Reading the interface between a minibinder and a possible regulator protein

The target is a possible regulator protein, or perhaps one domain of it: MVPAAHKRQADTGEEQSHLAAARATAPDGPREVEGKETMTSTTTLPIAMPAQHRERLLRLAREVSFPPGARLFEEDRPADRFWIVRTGTVVLDIRVPDGRNAAVESLGHGELLGWSWHFPPYRWHQGAEALSPVRAWEFDAKTVLTTCAEHPEFGRAIASWVGQVVADRLQKTRIRLLDLYAPHGSGILP

The starting minibinder has 63 residues: MKGPYMSPDQSLEEFLEEQLEYFKEVRRRILAGEFPKPADPETIAALDKLIKAIEDILAYLKQ

In silico complex, binder last:
Amino acid sequence: MVPAAHKRQADTGEEQSHLAAARATAPDGPREVEGKETMTSTTTLPIAMPAQHRERLLRLAREVSFPPGARLFEEDRPADRFWIVRTGTVVLDIRVPDGRNAAVESLGHGELLGWSWHFPPYRWHQGAEALSPVRAWEFDAKTVLTTCAEHPEFGRAIASWVGQVVADRLQKTRIRLLDLYAPHGSGILP
Amino acid sequence: MKGPYMSPDQSLEEFLEEQLEYFKEVRRRILAGEFPKPADPETIAALDKLIKAIEDILAYLKQ
Repeated sequence: MVPAAHKRQADTGEEQSHLAAARATAPDGPREVEGKETMTSTTTLPIAMPAQHRERLLRLAREVSFPPGARLFEEDRPADRFWIVRTGTVVLDIRVPDGRNAAVESLGHGELLGWSWHFPPYRWHQGAEALSPVRAWEFDAKTVLTTCAEHPEFGRAIASWVGQVVADRLQKTRIRLLDLYAPHGSGILP
Repeated sequence: MKGPYMSPDQSLEEFLEEQLEYFKEVRRRILAGEFPKPADPETIAALDKLIKAIEDILAYLKQ
């Protein structure tokens, strides 16, 4: 398995990942040249985070890459960093009784990889693996949490975002359980 | 009827308490054989881990 070893900081040298990323060539006139708020123009973060807070968060990021098959984090290990996917697909998984990792969800562009870093005991509740080549913004969790404490408005925006991520993940899990245990629509009771 | 979405006026804590109740009940019903599909260890393991995660967040929110 190829863990985060490929998130070498050497790729800090290409702004393309922000200014030039993805949106770039669309003929709607967004140009990486506007370099100014380029990070916010390429993100799909929740609407509830005002641009100033997104900008503060993204200033703490570094760009990393993962090859297919790389493990980004493992269940029960310290959640000392986290990522936002820029391109590619990451699969979240859990360790099941027969010892393998069973996939529980797929995450893509703009999505937060994991939320366990935000809540005690700060240990991953799931694992994560790159299903494709992945490019991501990486954050040091302690640095972000310290910034939240120093800037309460930023901290509230982060908490709101993480709460929305948790809620979205629970919604998806409920839908999947319904599909598994009520295939003809009889419903799992609320 | 409580859906899977958090409503705009609902706190995260209230939402998670509702989700915790829901997932615990689904787990109970699966183990009690109340669905045509039999209990499968992978699904129960996933539910146990999800319930634990919600409990961790709630413990933090309530302190």

The site centres on a helical stretch of the target from Gly163 to Tyr181. The binder's opening loop and first helix lie along it, meeting at target Arg174. The second helix also reaches target Glu75, strand residues including Ile94 and Arg100, and an aromatic patch around Trp115 and Phe119.

All structures and outcomes here are computed predictions, untested by experiment. Each variant is built on the reference, the best design so far, and compared with it.

Problem: Do F15G, F35K and L47I together damage the interface?

Solution: Yes, predicted binding suffers greatly. In the first helix, Gly15 loses phenylalanine's contact with target Ala167. In the connecting loop, Lys35 keeps target Tyr181 but loses Ile188, while Ile47 in the second helix gains contact with target Leu177. The binder shifts and its opening loop loses contacts. Glycine may also weaken the helix, but no change is isolated.

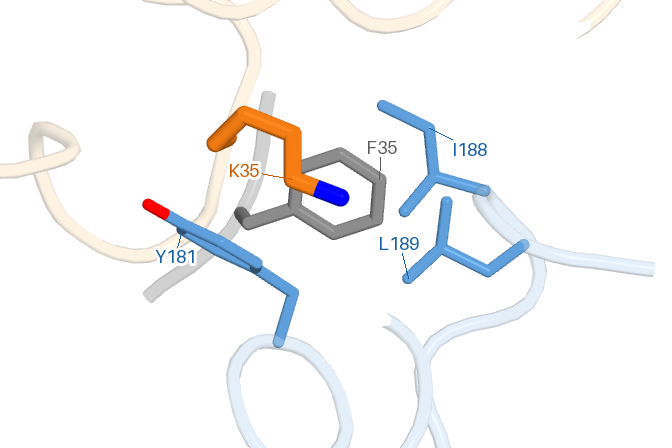
F35K, with the old side chain gray, the new one orange, and target Tyr181, Ile188 and Leu189 blue. Only one of the repeated predictions is pictured each time, with dashes for its possible hydrogen bonds; the text goes by what most predictions agree on, which may be fewer bonds.

Problem: What's the verdict on K2S, P4M and L12F?

Solution: Favourable: predicted binding improves, and this becomes the reference. In the opening loop, Ser2 still only grazes target Arg174, and Met4 keeps proline's contacts with target Gln171 and Arg174. In the first helix, Phe12 retains target Gly163 and adds Val166. The larger ring plausibly buries more nonpolar surface, though the credit belongs to the group.

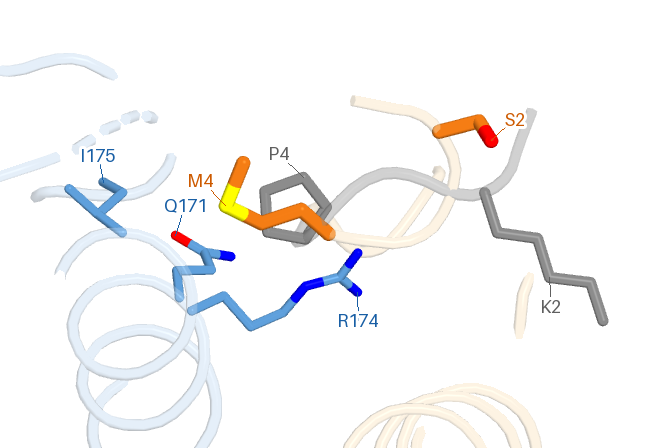
P4M and K2S near target Gln171, Arg174 and Ile175, with the old binder laid onto the new pose.

Problem: Would dropping F15Y from the panel mean missing a better binder?

Solution: Yes, keep it; it is predicted to bind better and becomes the reference. The ring still rests on target Ala167, and its new hydroxyl hydrogen-bonds to target Gln171. Tyrosine seems suited to this border between nonpolar and polar surface, although the pose also moves.

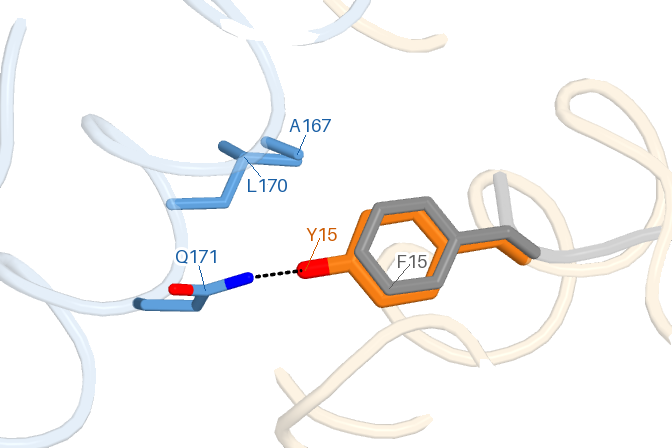
F15Y beside target Ala167, Leu170 and Gln171.

Problem: Can you tell whether M6R harms the interface?

Solution: Yes, binding is expected to suffer, so Met6 stays. This opening-loop methionine brushes target Gln171, whereas arginine finds no lasting partner. The binder moves, and its Gly3 loses a backbone hydrogen bond to target Arg174, suggesting an indirect cost through the loop.

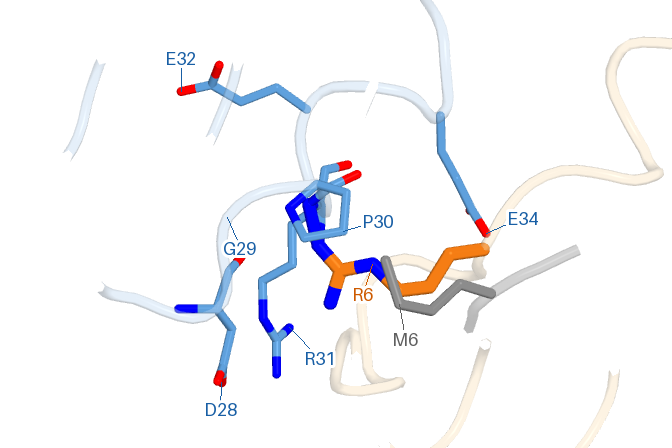
M6R with target Asp28, Gly29, Pro30, Arg31, Glu32 and Glu34.

Problem: How should we judge G3S?

Solution: Neutral. Predicted binding is about unchanged, and the reference stands. Serine makes the same backbone hydrogen bond to target Arg174 as glycine, a bond that needs no side chain. Binder Ser2 gains a hydrogen bond to that arginine without evident benefit.

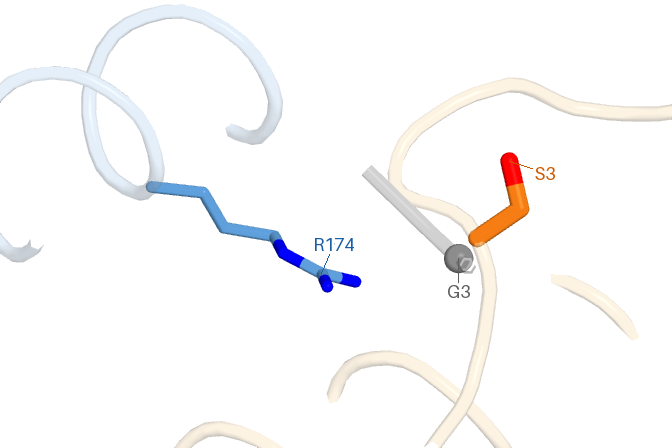
G3S beside target Arg174.

Problem: If we skip F12Q, D56S and I57F, do we miss a better binder?

Solution: No, drop this variant; modelled binding declines. Gln12 loses target Val166 and scarcely reaches Gly163. In the second helix, Ser56 trades target Pro121 and a hydrogen bond to His125 for contact with Phe119, while Phe57 loses target Trp115. Both nonpolar fit and polar pairing appear poorer, and any of the changes could be responsible.

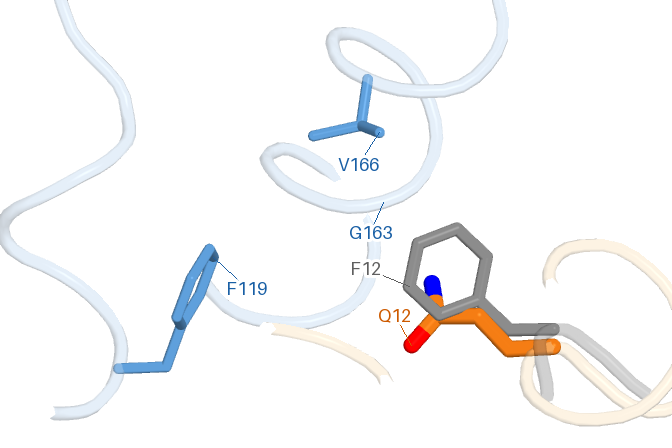
F12Q near target Phe119, Gly163 and Val166.

Problem: Does K37R damage the interface?

Solution: No, predicted binding holds, and the reference stays. In the connecting loop, lysine lies against target Tyr181, and arginine reaches Leu180 as well. Either long, positively charged side chain appears adequate.

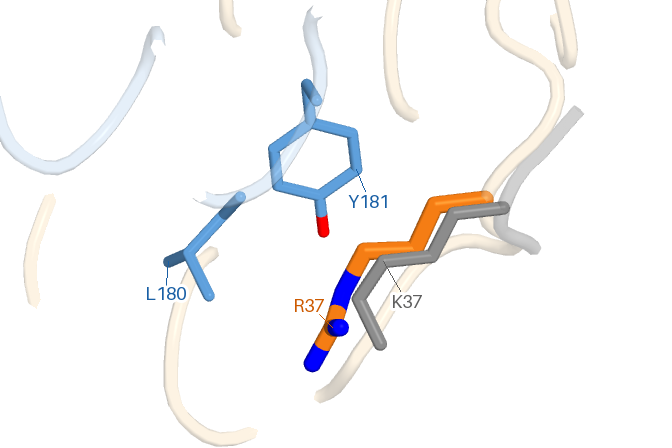
K37R beside target Leu180 and Tyr181.

Problem: What's the verdict on F35Y with K49A?

Solution: Neutral, with similar computed binding, so neither is kept. Tyr35 adds target Ile188 to the ring's contacts. In the second helix, Ala49 gives up lysine's salt bridge to target Glu75 and hydrogen bond to the Arg95 backbone. Those bonds may be worth little in competition with water, or Tyr35 may compensate.

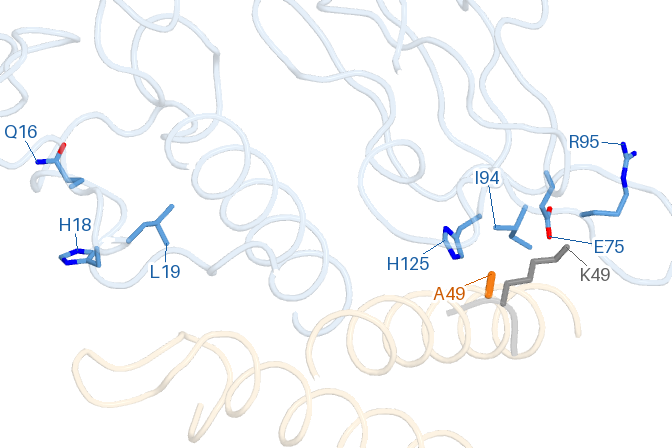
K49A with target residues including Glu75, Ile94, Arg95 and His125.

Problem: Would leaving out G3S with L50T cost us a better binder?

Solution: Yes, keep the pair; predicted binding improves, making it the reference. Ser3 retains the backbone bond to target Arg174, and binder Ser2 again gains its hydrogen bond. In the second helix, Thr50 only skims target Leu170 and Thr173, where leucine sat snugly. Because G3S alone is neutral, the gain seems to need L50T, by itself or in combination. A smaller residue might let the binder settle differently, but the contacts do not explain the gain.

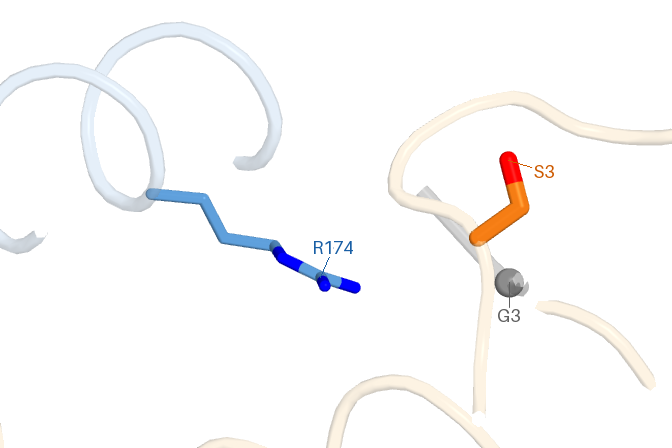
G3S shown with target Arg174.

Problem: Do M1A and F35H hurt the interface?

Solution: No, binding is expected to hold, and the reference is unchanged. At the binder's tip, Ala1 meets target Pro190 more fully than methionine. His35 keeps target Tyr181 and exchanges Ile188 for Ser186, suggesting that this loop accommodates a more polar ring.

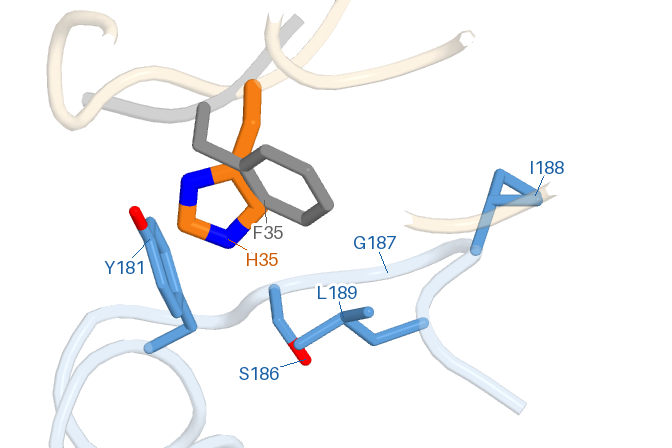
F35H near target Tyr181, Ser186, Gly187, Ile188 and Leu189.

Problem: What do we make of F35N with P41Y?

Solution: Neutral. Modelled binding is much the same, and neither is adopted. Asn35 lets go of target Tyr181 and Ile188, and Tyr41, at the start of the second helix, touches target Pro97 less than proline does. Binder Val26 and Arg29 gain contacts with the target's tail, perhaps offsetting those losses.

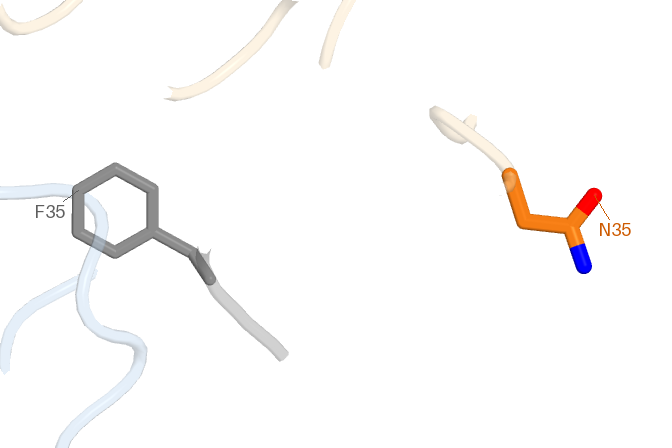
F35N, with the old binder laid onto the new pose and no target residue near enough to draw.

Problem: Would passing over K49R mean missing a better binder?

Solution: No, it is predicted to bind about the same, so Lys49 stays. Arginine reproduces lysine's contact with target Ile94, salt bridge to Glu75 and hydrogen bond to the Arg95 backbone, as befits another long, positive side chain.

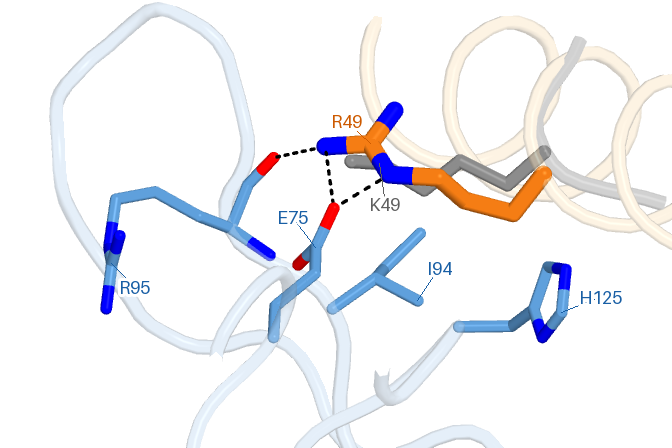
K49R among target Glu75, Ile94, Arg95 and His125.

Problem: Can you tell whether S3A, Q19S and A45P damage the interface?

Solution: Yes, predicted binding falls sharply, and the variant is discarded. Ala3 keeps the backbone bond to target Arg174, but binder Ser2 loses its bonds there. In the first helix, Ser19 still hydrogen-bonds to that arginine but loses target Leu170. Pro45 meets target Pro97 more fully than alanine, yet lacks a backbone amide hydrogen and may strain the second helix. These possible costs cannot be separated.

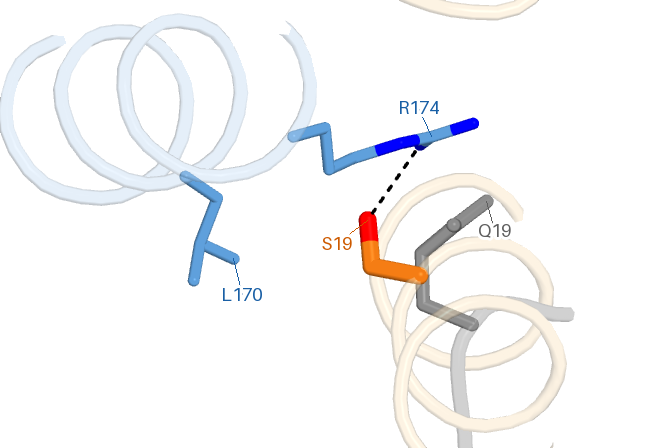
Q19S beside target Leu170 and Arg174.

Problem: What's the verdict on Q19H?

Solution: Unfavourable, with weaker predicted binding, so Gln19 stays. Histidine preserves the contact with target Leu170 and the hydrogen bond to Arg174, and also leans on that arginine. The contacts leave the decline unexplained; flexible glutamine may simply fit more comfortably than a rigid ring.

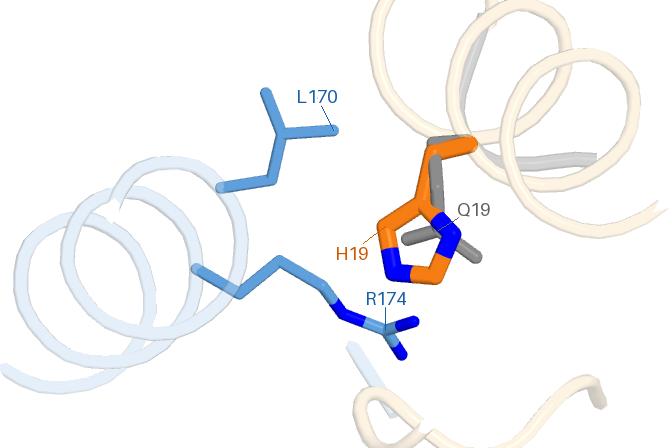
Q19H beside target Leu170 and Arg174.

Problem: On the present reference, would dropping K37R mean missing a better binder?

Solution: No, computed binding is about equal, and lysine remains. Both side chains lie against target Leu180 and Tyr181, so arginine seems to offer nothing new.

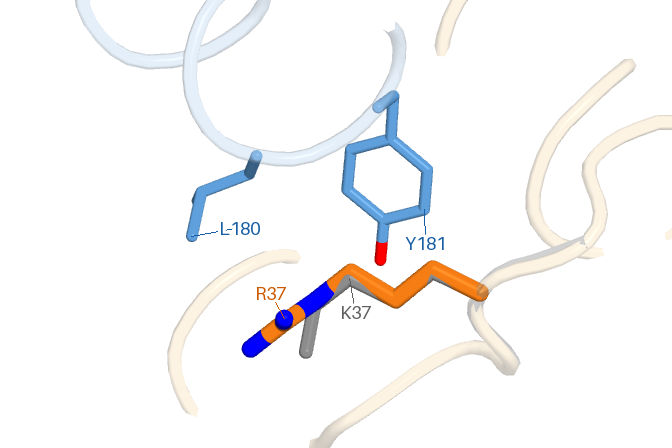
K37R near target Leu180 and Tyr181, with the old binder laid onto the new pose.

Problem: Do M1Q and K49I harm the interface?

Solution: No, predicted binding holds, and the reference stands. Gln1, like methionine, only brushes the target's tail. Ile49 loses the polar bonds to target Glu75 and Arg95, but keeps Ile94 and adds His125. Nonpolar contact may substitute for the charge pair.

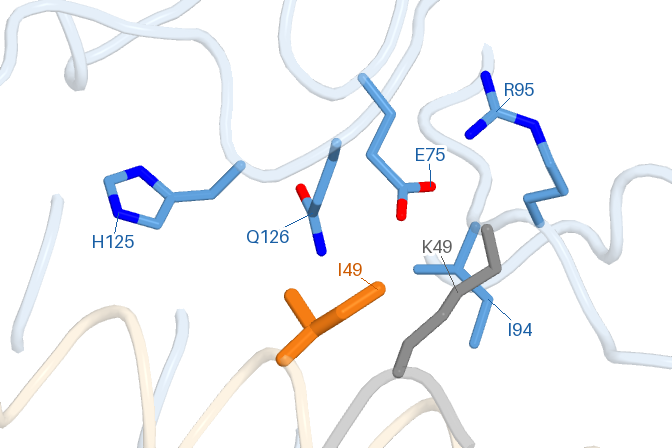
K49I among target Glu75, Ile94, Arg95, His125 and Gln126.

Problem: How should we judge L47T with I54V?

Solution: Neutral. Expected binding is about level, and neither is carried forward. In the second helix, Thr47 loses most of leucine's contact with target Leu177, while Val54 still reaches target Leu170. The pose shifts, and new contacts with target Leu180 may help absorb the smaller side chains.

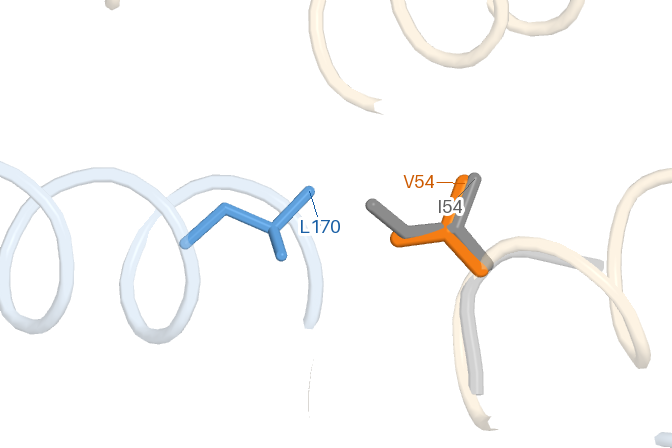
I54V beside target Leu170.

The best design overall carries K2S, G3S, P4M, L12F, F15Y and L50T. It is predicted to bind far better than the start, with a confidently modelled interface: MSSMYMSPDQSFEEYLEEQLEYFKEVRRRILAGEFPKPADPETIAALDKTIKAIEDILAYLKQ

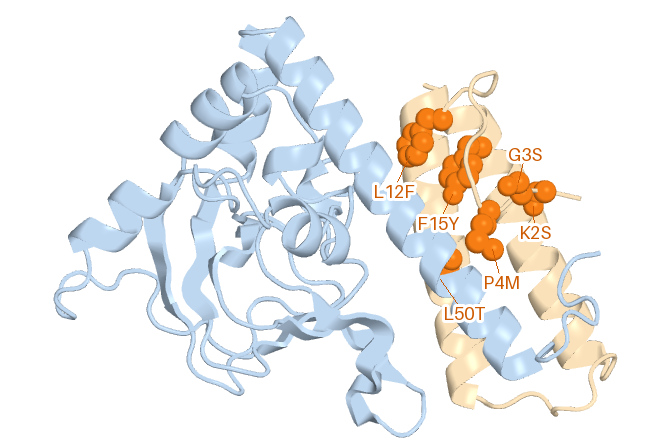
The final complex, with the target pale blue, the binder pale orange and side chains that differ from the start as orange spheres.

What, then, does this target want? Along its helix, the predictions favour aromatic binder residues: Phe12 against target Gly163 and Val166, and Tyr15 against target Ala167, although the tyrosine's hydrogen bond does not persist in the final model. Around target Arg174, they favour hydrogen bonds from binder Ser2, the backbone at position 3, and Gln19, which also covers target Leu170. Binder Met4 lies alongside. At binder position 50, threonine is preferred to leucine, at least with Ser3 present.

Binder Tyr22, Phe23 and Tyr60 supply further aromatic contact, and Glu42 pairs with target Arg100, though no variant tests them. Binder Asp56 offers target His125 a polar partner, and binder Ile57 gives the aromatic patch a branched, nonpolar one.

Binder positions 1, 35, 37 and 49 appear tolerant, even at the cost of a salt bridge. The predictions argue against Arg6 and His19 individually, and against the combinations that strip the ring from position 12 or 15, or that shorten Gln19 while placing proline at position 45.